# Side-chain replacements in a minibinder against an RsbRD N-terminal domain protein

The binder covered a long, mostly helical surface of its target, an RsbT co-antagonist protein RsbRD N-terminal domain-containing protein from Alphaproteobacteria. Aliphatic and aromatic side chains made up much of this surface, with glutamates, arginines and histidines among them.

Target sequence: MGNIRSERGLHEIIDRAQLILTSWQAFVEEHPETQLHPLLLSISDEVTDLMAAFYLEASEMAVDHSPVSGLATDMKMVKKDQLM

Starting binder sequence: NPNSKKQAIKIDLATTILTLLGLFAATVADFIEEMGDEVSERSREIAEKLGELIGRPIEAYVEFLNSDN

The predicted pose of the binder on its target:
Amino acid sequence: MGNIRSERGLHEIIDRAQLILTSWQAFVEEHPETQLHPLLLSISDEVTDLMAAFYLEASEMAVDHSPVSGLATDMKMVKKDQLM
Amino acid sequence: NPNSKKQAIKIDLATTILTLLGLFAATVADFIEEMGDEVSERSREIAEKLGELIGRPIEAYVEFLNSDN
């Protein structure tokens, strides 16, 4: 059984999620065949939204479980405008 | 042969869709396992939407590949 709530495990998941999202955007959503077919494009956009939502959720959870999160008052607040 | 090239492009796209959806599903599963009881309501909603959605891109693309063009 692996480490539950391990900081390394969450960072690996976040890196994977980001790679998958950017690959989906570049190789599926922006693909000429997808662009030619409105139904496929619409579904691919829904998948993109879901991948992005997951990436943000995982990233937020990593902040909450990071040793640095206990020092959040010392960190620059860069999240308000960049998250939206 | 343009029909052959077009079919190869379609097959490559379908392969990419299946691969990335599978990797994403596995990544979500790994996240849920890693978080255990700390999985948020939002995370559960994402997993449920993934399960509902994951077949739709595949079905739509299979229908497209089987169309008359």
């Amino acid at each position: 059984m692996g480490n539950i709530r391990s900081e390394r495990g969450l960072h690996e998941i976040i890196d994977r999620a980001q790679l998958i999202l950017t690959s989906w955007q570049a190789f599926v959503e922006e693909h000429p065949e997808t662009q030619l077919h409105p139904l496929l494009l619409s579904i691919s956009d829904e998948v993109t939204d879901l991948m992005a939502a997951f990436y943000l959720e995982a990233s937020e959870m990593a902040v909450d479980h990071s040793p640095v999160s206990g020092l959040a008052t010392d960190m620059k607040m860069v999240k308000k405008d960049q998250l939206m | 042969n343009p029909n052959s090239k077009k079919q190869a492009i379609k097959i490559d796209l379908a392969t990419t869709i299946l691969t990335l959806l599978g990797l994403f599903a596995a990544t979500v599963a790994d996240f849920i396992e890693e978080m255990g009881d700390e999985v948020s309501e939002r995370s559960r909603e994402i997993a449920e939407k993934l399960g509902e959605l994951i077949g739709r891109p595949i079905e739509a693309y299979v229908e497209f590949l089987n169309s008359d063009n």

The 69-residue binder engaged the target through two helices and their connecting loop. Helix 1 ran from target E33 past W24 to L10, while helix 2 returned along target E57, L50 and I43. All structures and effects on binding described here were predicted by computation, and none was measured in an experiment.

Each variant carried one replacement in the binder and was compared with the current lead, the best design up to that point. The starting design was the first lead.

## 1. D30Q

Binder D30, in helix 1, lay against target I13 and formed a salt bridge with target R16. Glutamine was predicted to be tolerated, without an advantage, so the lead stayed as it was. Q30 kept the I13 contact and hydrogen-bonded to R16, suggesting that a neutral polar partner could serve this arginine about as well as a charged one.

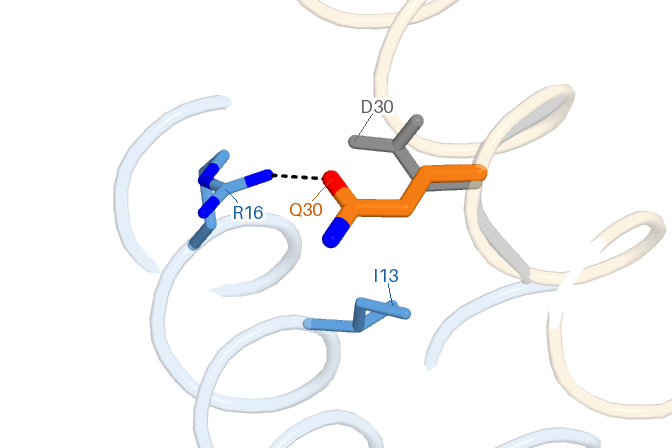
D30Q beside target I13 and R16, with the old side chain in gray, the new one in orange and target residues in blue. The close-ups each come from a single predicted structure, whose polar contacts are dashed; the text goes by what most predictions agree on, which may be fewer bonds.

## 2. L13T

L13 in binder helix 1 rested against target V28, H31 and E33. Threonine brought a predicted loss, and leucine was retained. T13 only grazed H31. The shorter, more polar side chain probably could not fill the space that leucine had occupied.

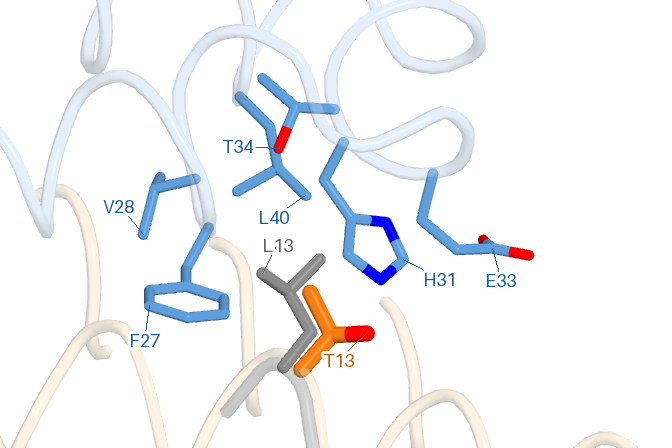
L13T with target F27, V28, H31, E33, T34 and L40.

## 3. L23V

Farther along helix 1, binder L23 touched target I20. With valine, the modelled interaction was essentially unchanged, and the replacement was set aside. V23 still reached I20, so a smaller nonpolar group appeared sufficient for this contact.

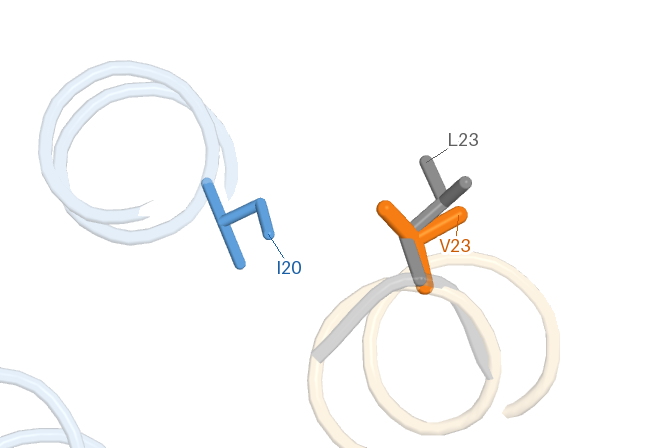
L23V next to target I20.

## 4. S43I

Binder S43, near the start of helix 2, hydrogen-bonded to target E57. Isoleucine was expected to enhance affinity, and this variant became the current lead.

I43 gave up the hydrogen bond but lay against both E57 and target F54, while binder T27 gained a contact with target I13. Binder F24, V28, F31 and I46 already surrounded F54, so isoleucine plausibly extended a hydrophobic cluster. Covering more of the ring may have been worth more than a hydrogen bond for which water could compete.

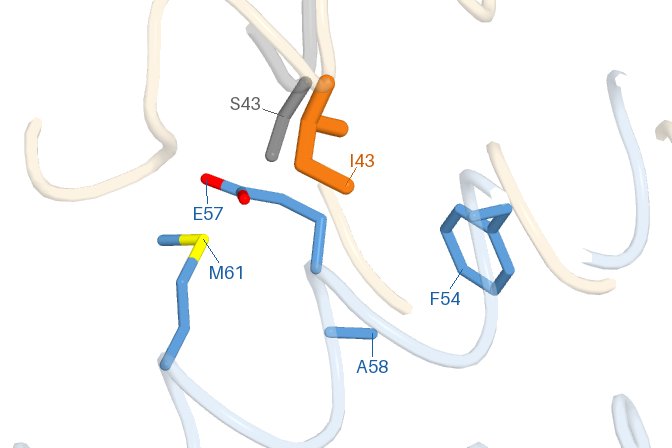
S43I with target F54, E57, A58 and M61.

## 5. P57T

Binder P57 sat within helix 2, touching target I43. The modelled interaction got stronger with threonine, which joined S43I in the current lead.

T57 touched the same target residue, and elsewhere binder F24 exchanged a contact with target L50 for one with target I20. These contacts did not clearly explain the result. Proline lacks the backbone amide hydrogen used in helical hydrogen bonding, so its removal may have allowed a more regular helix.

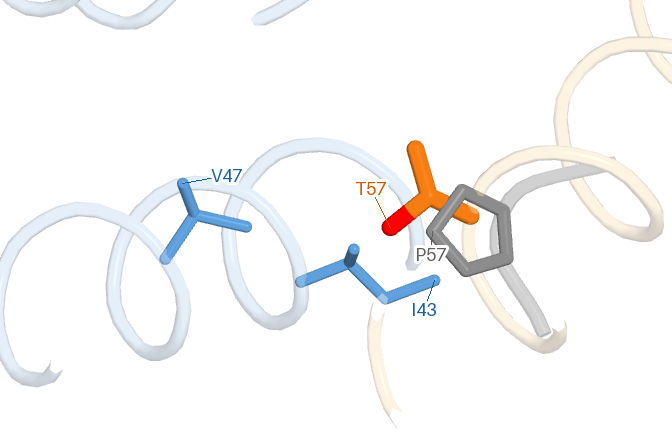
P57T near target I43 and V47.

## 6. F64I

Near the end of helix 2, binder F64 contacted target E33, H37 and L40. Isoleucine gave neither a predicted gain nor a loss and was not carried forward.

I64 retained H37 and L40. Binder K6 lost its salt bridge to target E33, but binder K10 met that glutamate and binder L13 reached target T34. These shifts may have offset one another.

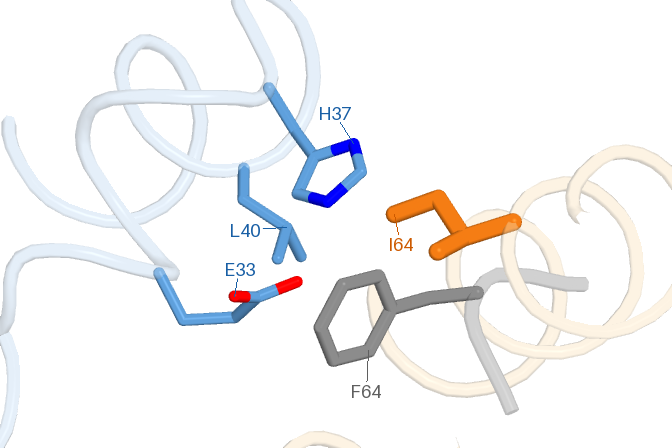
F64I with target E33, H37 and L40.

## 7. E38R

In the current lead, binder loop residue E38 hydrogen-bonded to target H65. Reversing its charge with arginine was predicted to make little difference, and glutamate stayed. R38 also hydrogen-bonded to H65 and lay against it. Histidine can donate or accept a hydrogen bond, which may explain why either partner suited it.

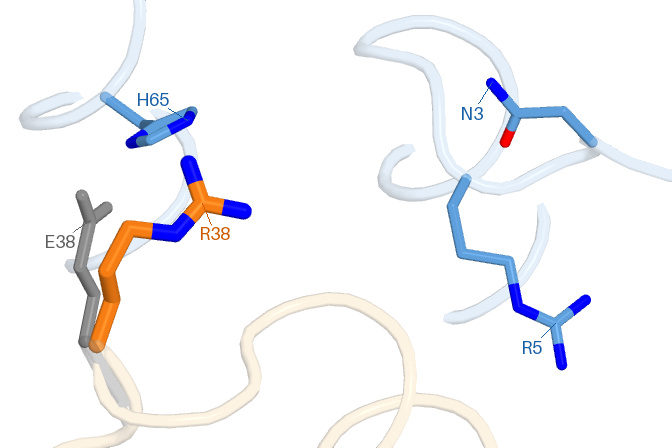
E38R with target N3, R5 and H65.

## 8. R42K

Binder R42, early in helix 2, leaned against target E57. Expected affinity held steady with lysine, leaving the lead unchanged. K42 made the same contact, consistent with one long, positively charged side chain standing in for another beside the glutamate.

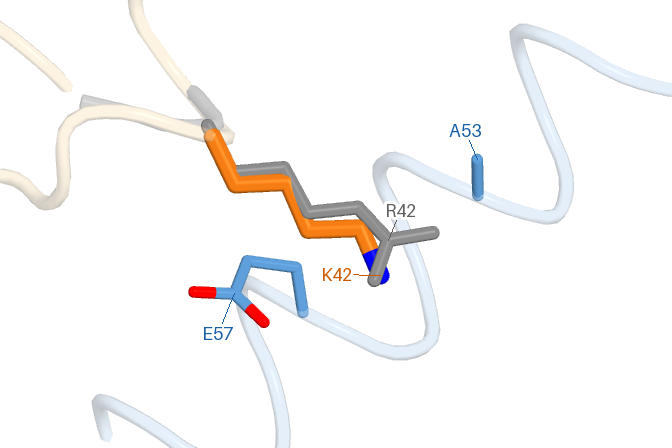
R42K near target A53 and E57.

## 9. E38D

This variant shortened binder E38, the hydrogen-bond partner of target H65, while preserving its charge. The replacement was predicted to be neutral and was not adopted. D38 kept the hydrogen bond and rested against the histidine. Together with E38R, this suggested that the loop position had no strict requirement for length or charge.

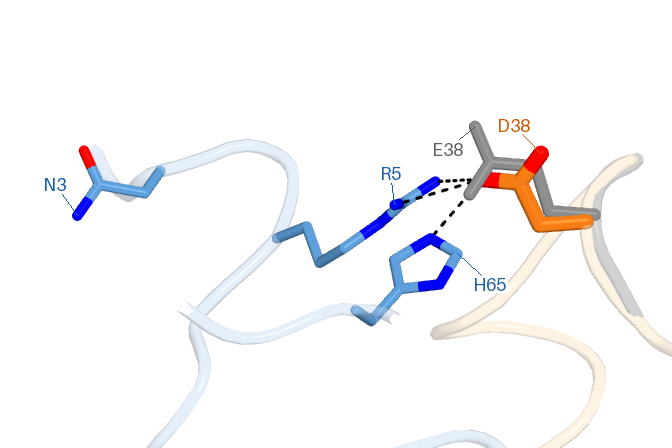
E38D with target N3, R5 and H65.

## 10. I46F

I46 in binder helix 2 fitted among target L50, A53 and F54. Phenylalanine was predicted to be damaging, so the lead kept isoleucine.

F46 still touched L50 and F54 but lost A53. A rigid, flat ring probably matched this patch less well than a compact, branched side chain, despite offering more hydrophobic surface.

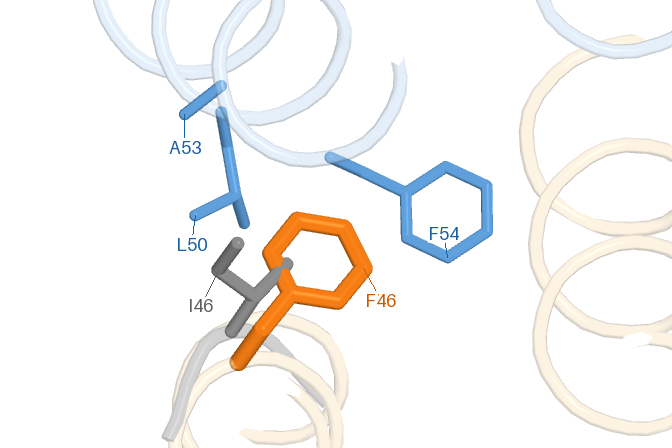
I46F against target L50, A53 and F54.

## 11. R56K

Binder R56, in helix 2, formed a salt bridge with target E46. Lysine left the modelled interaction about as strong as before, and arginine was retained. K56 preserved the salt bridge, although binder F24 lost its contact with target I20. Either positive group seemed able to pair with this glutamate.

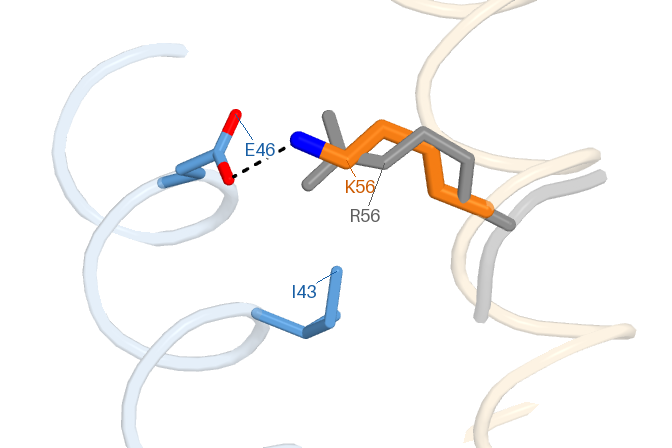
R56K beside target I43 and E46.

## 12. Y61V

Binder Y61, late in helix 2, lay against target L40. Valine produced a predicted gain and entered the current lead alongside S43I and P57T.

V61 itself only brushed L40. Elsewhere, binder L13 reached target T34, binder V39 met target M61, and binder R56 met target I43. Binder L21 and F24 lost their contacts with target W24 and I20, respectively. Removing the bulky ring may have let the helices settle differently along the target, but the local contact alone did not explain the gain.

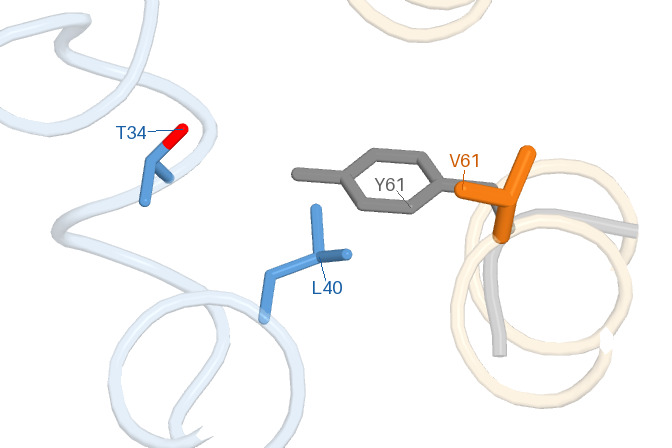
Y61V near target T34 and L40.

## 13. L20M

In the middle of helix 1, binder L20 touched target S23 and W24. Methionine was not expected to alter affinity appreciably and was left out of the lead. M20 kept both partners and extended to target F27, while binder L23 lost target I20. The extra reach may have been balanced by that loss or by the cost of ordering a more flexible chain.

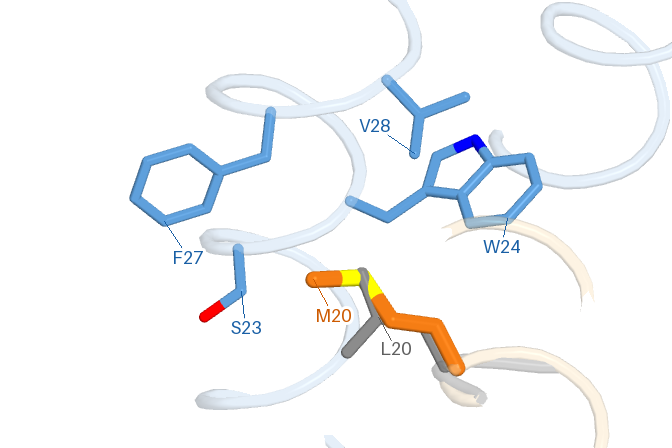
L20M with target S23, W24, F27 and V28.

## 14. E38D

Aspartate again replaced binder E38, which still hydrogen-bonded to target H65 in the lead containing Y61V. Predicted binding was about the same, and E38 remained. This time D38 lost the hydrogen bond and made only glancing contact with target M61 and H65. Binder E34 gained target I13, while binder L13 lost target T34. The loop hydrogen bond therefore appeared dispensable.

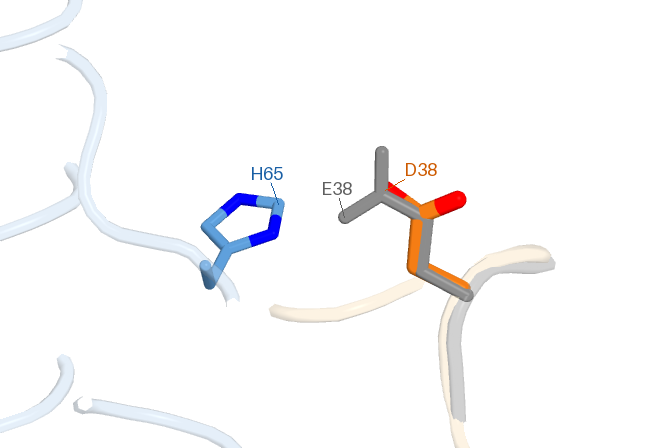
E38D next to target H65.

## 15. L21M

Binder L21, in helix 1, contacted target V47. The methionine variant was predicted to be tolerated but did not displace the lead. M21 spanned V47 and target W24. Binder F24 and E34 gained target L50 and I13, respectively, while binder V39 lost target M61. The added contacts brought no evident benefit, perhaps because leucine already filled the site adequately.

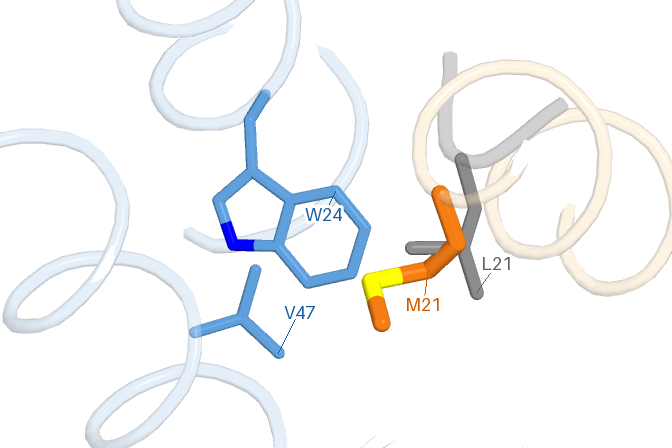
L21M with target W24 and V47.

## 16. F31M

Binder F31, late in helix 1, occupied a hydrophobic patch formed by target L10, I13, F54, A58 and M61. The modelled interaction was comparable with methionine, and the lead kept phenylalanine.

M31 reached all the same residues. Nearby, binder T27 traded target I13 and A17 for F54, binder E34 traded target L10 for I13, and binder F24 gained target L50. The patch seemed to accept a large nonpolar side chain whether or not it was aromatic.

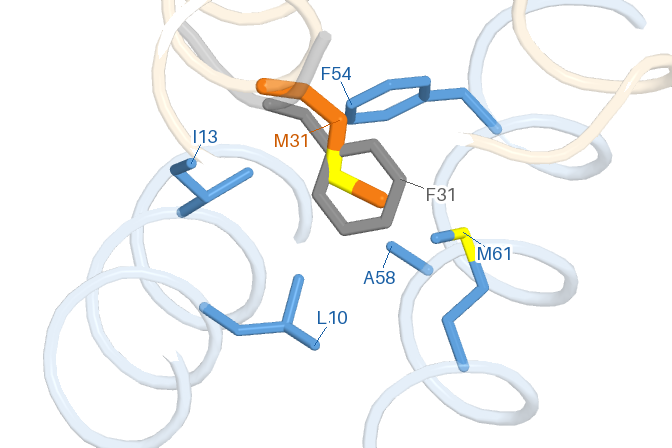
F31M among target L10, I13, F54, A58 and M61.

## 17. L20V

Valine shortened the side chain at binder L20, which had rested on target S23 and W24. No clear change in affinity was predicted, and leucine stayed. V20 retained only W24. Binder F24 gained target I20 and L50, while binder T27 lost target I13. Leucine, methionine and valine all reached the tryptophan, which may be all that this position required.

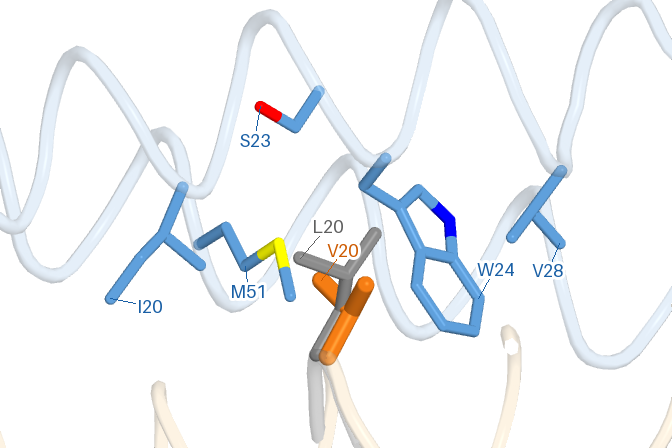
L20V with target I20, S23, W24, V28 and M51.

## The final design

The best design overall was variant 12, carrying S43I/P57T/Y61V. Its predicted gain over the starting design was large, and its interface was modelled with confidence.

Final binder sequence: NPNSKKQAIKIDLATTILTLLGLFAATVADFIEEMGDEVSERIREIAEKLGELIGRTIEAVVEFLNSDN

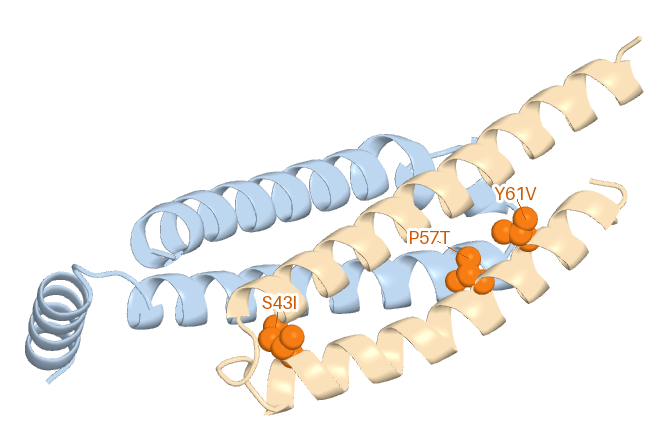
The whole final complex, with the target in pale blue, the binder in pale orange and the side chains that differ from the start as orange spheres.

## What the target wanted from a binder

The predictions favored a continuous nonpolar face across both binder helices. Binder F24, V28, F31, I43 and I46 surrounded target F54, with isoleucine preferred to serine at position 43 and to phenylalanine at position 46. Binder position 31 accepted either phenylalanine or methionine. Toward the other end of the interface, binder L13, I17 and L20 covered the region around target W24 and V28. Position 13 favored leucine over threonine, whereas binder positions 20, 21 and 23 tolerated the other nonpolar side chains tried.

The polar positions were generally more forgiving. Aspartate or glutamine at binder position 30 suited target R16, and arginine or lysine at binder positions 42 and 56 suited target E57 and E46, respectively. Binder loop position 38 accepted either charge.

Later in binder helix 2, the predictions favored threonine over proline at position 57 and valine over tyrosine at position 61, possibly because of how the helix formed and seated itself. The binder features they argued against were thus small polar side chains at 13 and 43, bulky aromatic rings at 46 and 61, and a proline within the helix at 57.